# Editing a nanobody against a PaaI family thioesterase

The target, a PaaI family thioesterase: MTLPIDPVATMPVSALLGLVFVERSASEAVLELPLRAELLQGQGRVHGGILATLADTAAVWLLLPQVAEGHTLTSIEFKLNFVRPAVLERGPVRALAKLVRRGRAVALADVELSQQGQLVAKGLFTYLQPELDERGGV

The starting nanobody: QVQLQESGGGLVEAGGSLRLSCLGSGLTLRYPAMGWFRQAPGKEREFVASIVLIFDYTNYADSVKGRFTISRDNAKNTVYLQMSSLKPEDTAVYYCAGLKRNKFDVWGQGTQVTVSS

The site spans the target's N-terminal stretch (M1 to M11), a strand and its flanking loops (L19 to A26), and a helix with the loop after it (V60 to Q66). Numbering is sequential along each chain, with no antibody scheme.

Every structure and effect here is a computed prediction, untested by experiment. Each mutant is compared with the template, the best nanobody so far, which changes only where stated.

## N to D at position 102

In which direction does this CDR3 edit push binding?

Prediction: Downward. N102 touches target V8 and V20 and hydrogen-bonds to the backbone of L19 and F21. The mutant has no reliable pose, perhaps because aspartate brings a charge and lacks the amide's hydrogen-bond donor.

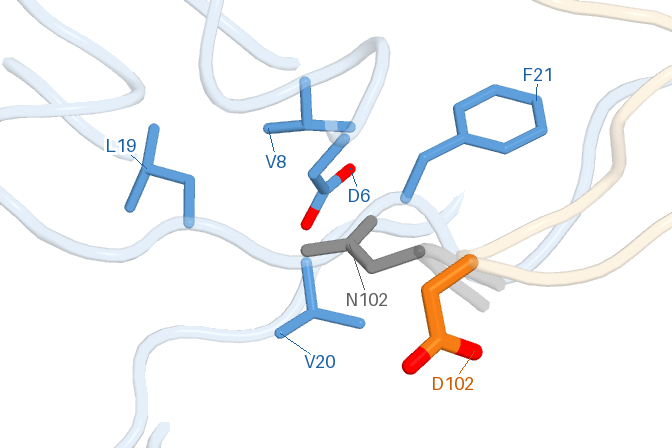
N to D at position 102 near target L19 and F21, with the old side chain gray, the new one orange and the target blue. Throughout, dashed lines are the polar contacts of just the one model drawn; a bond that most other predictions lack is treated as absent in the text.

## V to A at position 52, R to Y at position 101

Judge this pair: does binding drop?

Prediction: Yes, it drops, and the pose becomes uncertain. V52 in CDR2 rests on target P7 and M11, while R101 in CDR3 pairs with the F21 backbone and forms a salt bridge with E32. Lost bulk or lost charge could be responsible.

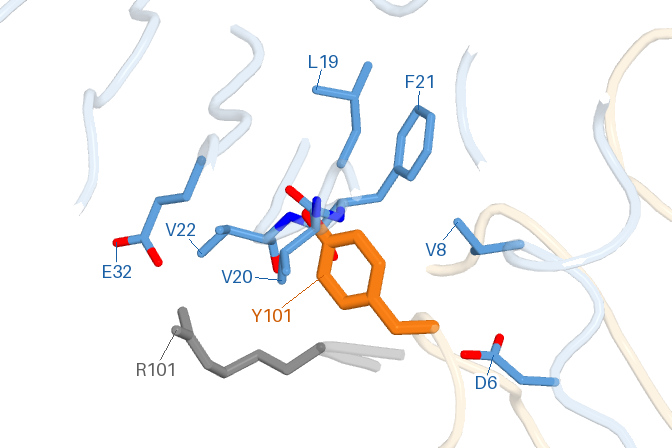
R to Y at position 101, overlaid on the template's pose near target F21, V22 and E32.

## T to S at position 28, Y to L at position 57, F to Y at position 104

What happens to binding if we go with these three?

Prediction: It weakens, with no dependable pose. In the template, T28's backbone bonds to target R24, Y57 meets T10, and F104 covers L3 and P7. No single edit can be blamed.

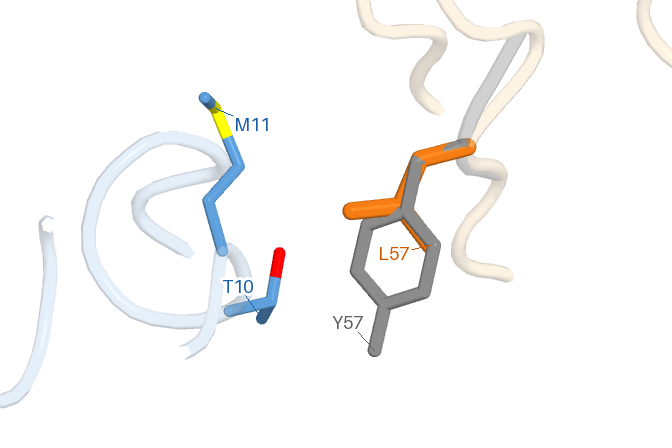
Y to L at position 57, overlaid on the template's pose beside target T10 and M11.

## V to G at position 52, Y to T at position 57, N to M at position 102

Which way do these edits move binding?

Prediction: Downward, without a convincing pose. Smaller side chains may uncover target P7, T10 and M11, and methionine cannot reproduce the amide's hydrogen bonds.

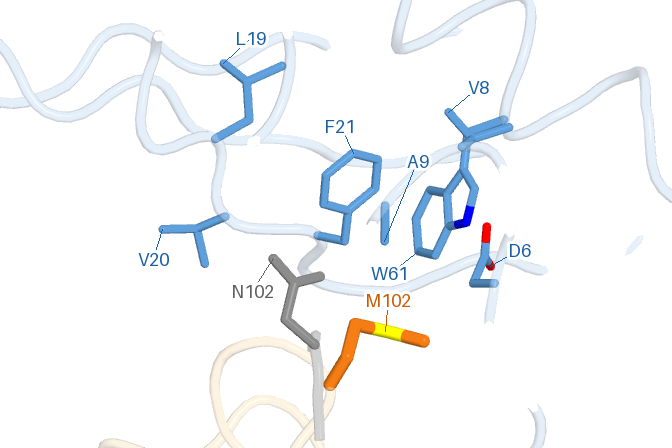
N to M at position 102 near target V8, L19, V20 and F21.

## L to M at position 29, N to S at position 102

Does binding fall with this pair?

Prediction: Yes, and the pose is again unresolved. L29 in CDR1 bonds through its backbone to target R24 and leans on Q66. Every replacement of N102 has accompanied a loss, suggesting that asparagine fits best, though only aspartate is tried alone.

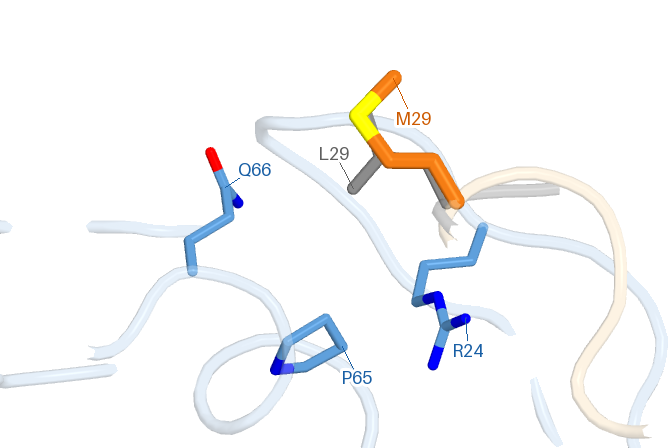
L to M at position 29, overlaid on the template's pose near target R24 and Q66.

## I to G at position 54

What does this CDR2 edit do to binding?

Prediction: It improves greatly. I54 presses on target W61 and L64, whereas glycine only grazes L64 and P65. The nanobody shifts, bringing V52 onto W61 and F55 onto V60 and W61. Removing bulk may let the loop settle against the helix, outweighing R101's lost bonds to target F21 and E32 and N102's to L19. This becomes the template.

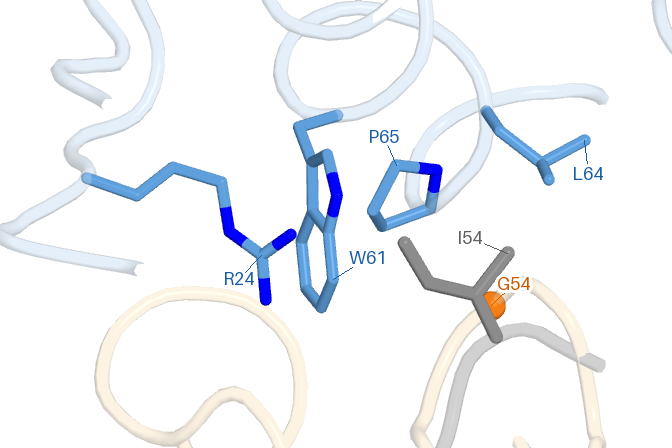
I to G at position 54 beside target W61, L64 and P65.

## P to L at position 32, L to Y at position 99

In which direction does this pair push binding?

Prediction: Upward. In CDR1, L32 keeps proline's contacts with target F21 and W61 and trades V8 for M11, a fitting nonpolar setting for leucine. In CDR3, Y99 keeps target P7, adds V8 and hydrogen-bonds to D6.

The pose shifts, restoring R101's backbone pairing with target F21 but losing T28's bond to R24. Either edit may drive the gain, and both enter the template.

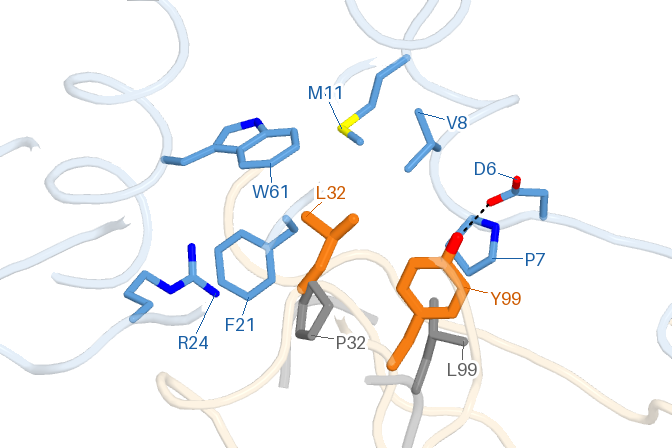
P to L at position 32 and L to Y at position 99, with target D6, P7, M11, F21 and W61.

## R to S at position 30

Judge this CDR1 edit: does binding drop?

Prediction: Yes, it drops. R30 only brushes target F21 and R24. Serine gains a backbone hydrogen bond with R24, while binder N102 loses its contact with target V20. These changes do not clearly explain the decline.

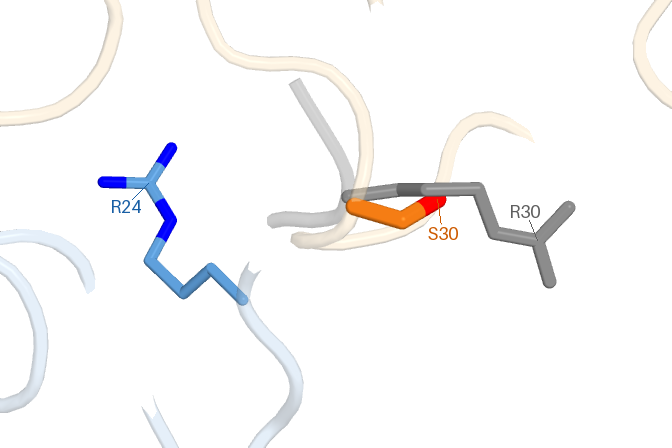
R to S at position 30 beside target R24.

## L to N at position 32

What happens to binding if we go with asparagine here?

Prediction: It gets much weaker. N32 keeps target W61 but loses M11 and F21, and the backbone bonds from binder L29 and R101 to the strand disappear. New contacts elsewhere do not compensate. A polar amide probably suits this greasy patch poorly.

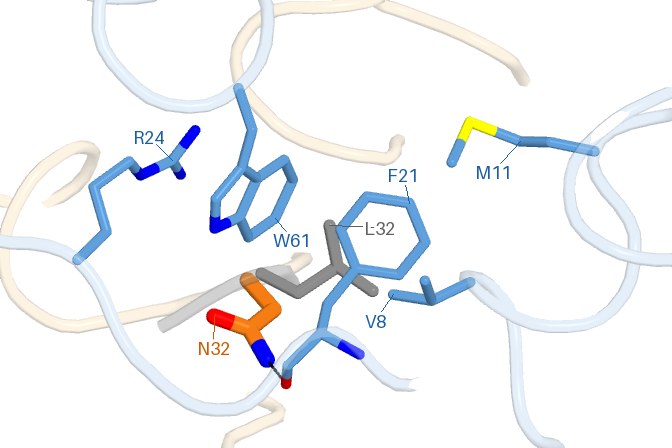
L to N at position 32 among target M11, F21 and W61.

## M to V at position 34

Which way does this CDR1 edit push binding?

Prediction: Nowhere; it stays about level. Neither side chain holds a lasting contact with the target, and a new bond from framework R72 to the target's P65 backbone brings no evident benefit.

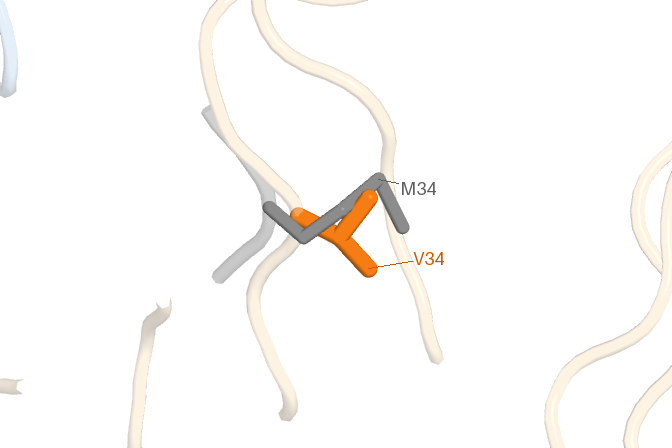
M to V at position 34, with no target residue close enough to draw.

## Y to F at position 57

Does binding fall with this CDR2 edit?

Prediction: No, it holds steady. Phenylalanine keeps the contact with target T10 and adds M11, so tyrosine's hydroxyl appears dispensable.

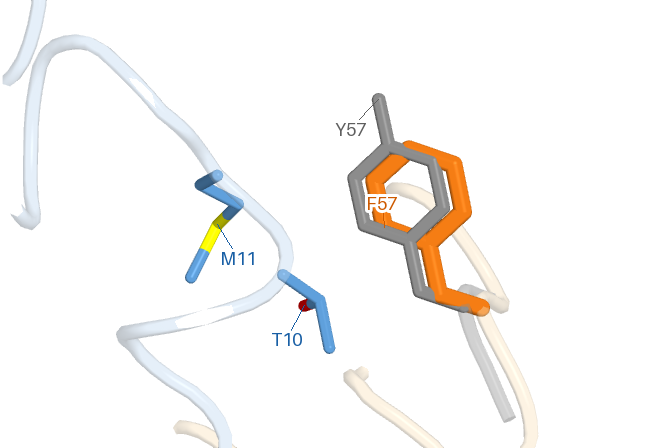
Y to F at position 57 beside target T10 and M11.

## L to I at position 29

What does isoleucine here do to binding?

Prediction: Very little. I29 loses target A26 but keeps Q66 and the backbone bond to R24. A similar branched, nonpolar side chain seems sufficient.

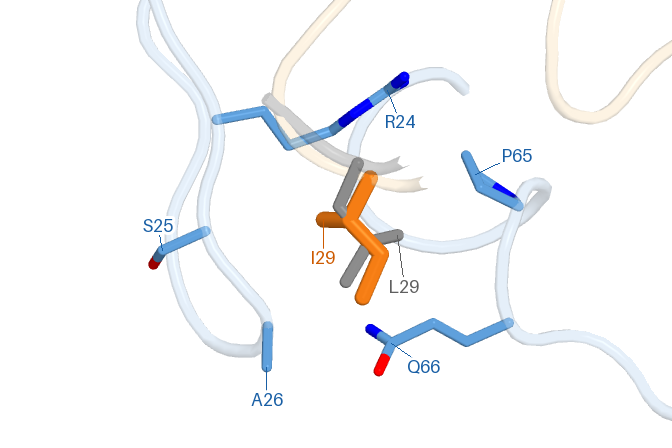
L to I at position 29 near target R24, A26 and Q66.

## L to S at position 29, R to K at position 30

In which direction do these edits push binding?

Prediction: Sharply downward. S29 gives up target A26, Q66 and the bond to R24, and K30 makes no lasting contact. Leucine's bulk may hold the backbone in place, but position 30 could also contribute.

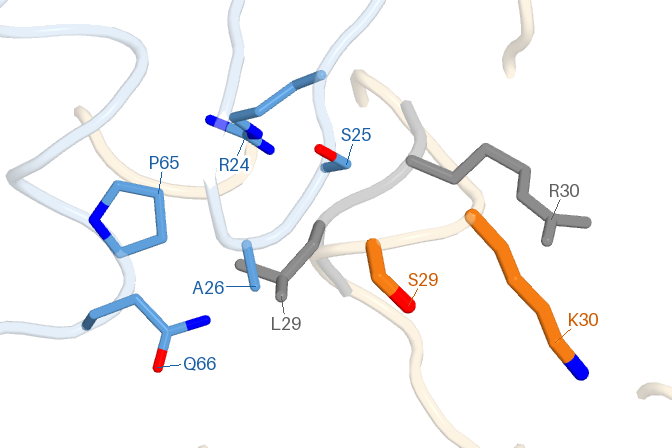
L to S at position 29 and R to K at position 30, near target R24, A26 and Q66.

## L to E at position 29, R to T at position 30

Judge this pair: does binding drop?

Prediction: Yes, steeply. E29 rests on target S25 in place of leucine's partners and forms no salt bridge with R24, while T30 has no steady partner. Binder L32 also loses target M11, and R101 its pairing with F21, suggesting that the disturbance spreads.

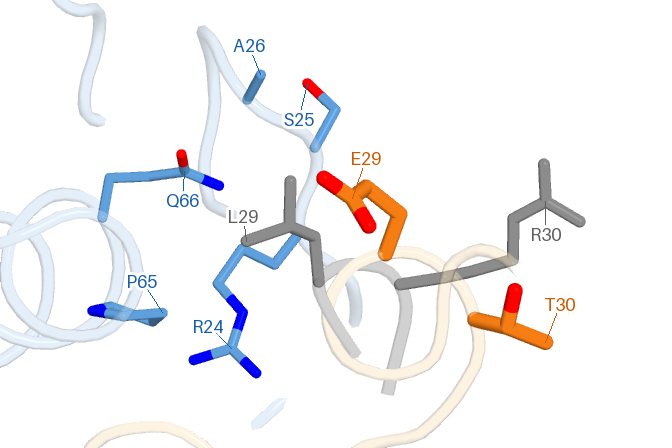
L to E at position 29 and R to T at position 30, near target R24, S25 and Q66.

## F to N at position 55, Y to G at position 99

What happens to binding if we go with both?

Prediction: It gets far weaker, with no credible pose. The edits remove one ring from target L64 and another from P7 and V8, along with the bond to D6. Either loss could be decisive.

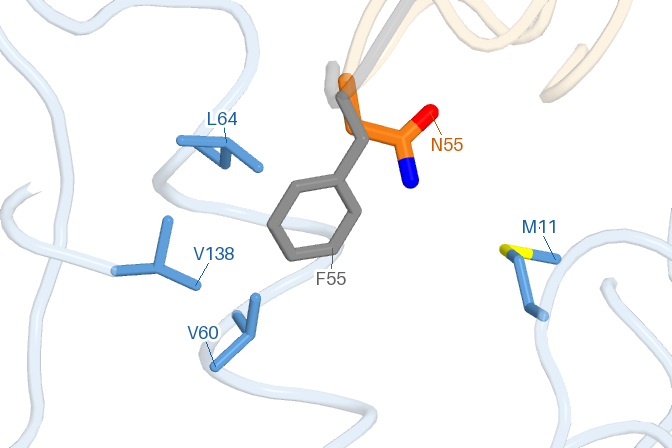
F to N at position 55, overlaid on the template's pose near target M11, V60 and L64.

## L to A at position 29, N to D at position 59, F to Y at position 104

Which way do these three move binding?

Prediction: Downward. D59 still meets target I5, and Y104 still meets P7. A29 only skims target R24 and S25, although binder T28 regains its bond to R24. Alanine is the likeliest cause, but it is not tried alone.

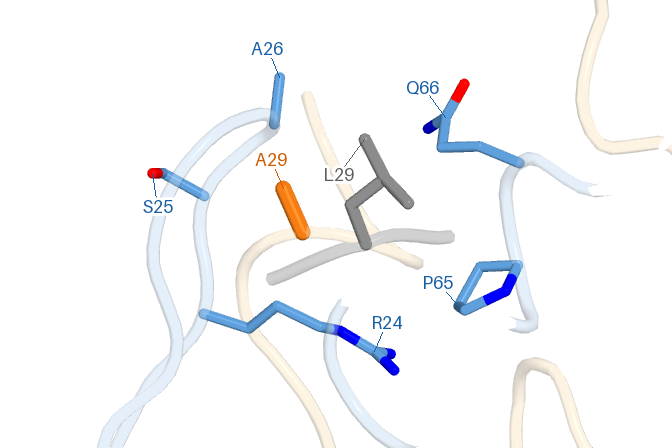
L to A at position 29 near target R24, S25 and Q66.

## M to V at position 34, F to Y at position 55, D to G at position 56

Does binding fall with these edits?

Prediction: No, it climbs. Y55 keeps target L64 and adds M11, and framework R45 gains a backbone bond with target T2. Positions 34 and 56 make no steady contact before or after. V34 alone is neutral, which points toward the tyrosine, a more flexible loop from glycine, or both. All three enter the template.

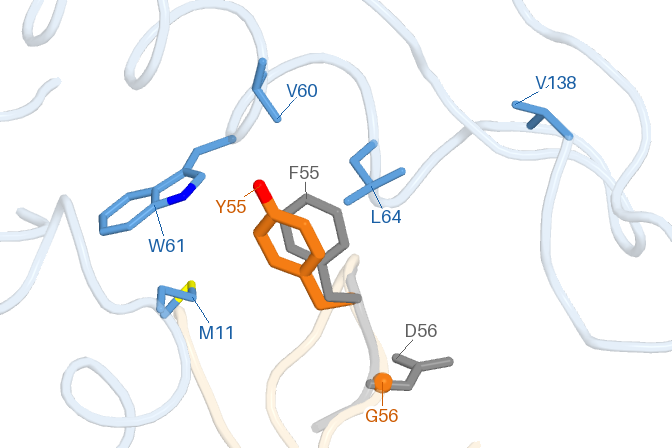
F to Y at position 55 and D to G at position 56, near target M11, W61 and L64.

## What this target wants

The best design carries L32, V34, G54, Y55, G56 and Y99. It has a confidently modelled interface and is predicted to bind far better than the start.

Its sequence: QVQLQESGGGLVEAGGSLRLSCLGSGLTLRYLAVGWFRQAPGKEREFVASIVLGYGYTNYADSVKGRFTISRDNAKNTVYLQMSSLKPEDTAVYYCAGYKRNKFDVWGQGTQVTVSS

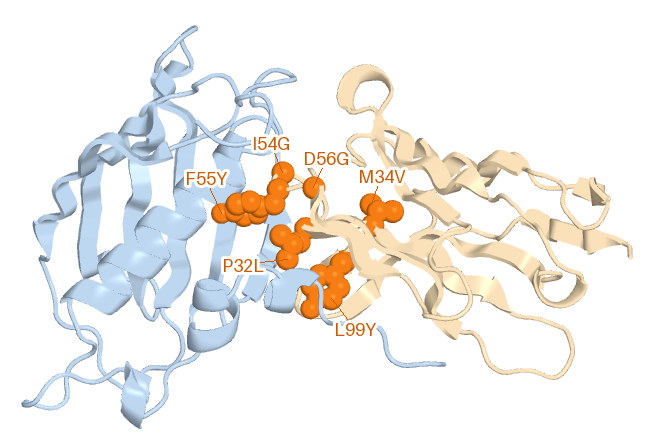
The final complex, with the target pale blue, the nanobody pale orange and the changed side chains as orange spheres.

The predictions favor nonpolar cover over the target's P7, M11, F21, W61 and L64. On the binder, that means leucine at 32, valine at 52 and aromatic rings at 55, 57 and 99, where tyrosine also bonds to target D6. Glycine at 54 gives the clearest single gain, apparently by making room at the helix.

Along the target's strand, they favor leucine or isoleucine at binder position 29 and keeping R30, R101 and N102, with backbone bonds to target R24 and F21. Framework residues cover the target's N-terminus.

The predictions argue against a polar residue at 32, a return to isoleucine at 54 and aspartate at 102. Less certainly, since those edits come in groups, they also discourage small or charged residues at 29, shrinking 52, and stripping the rings from 55 and 99.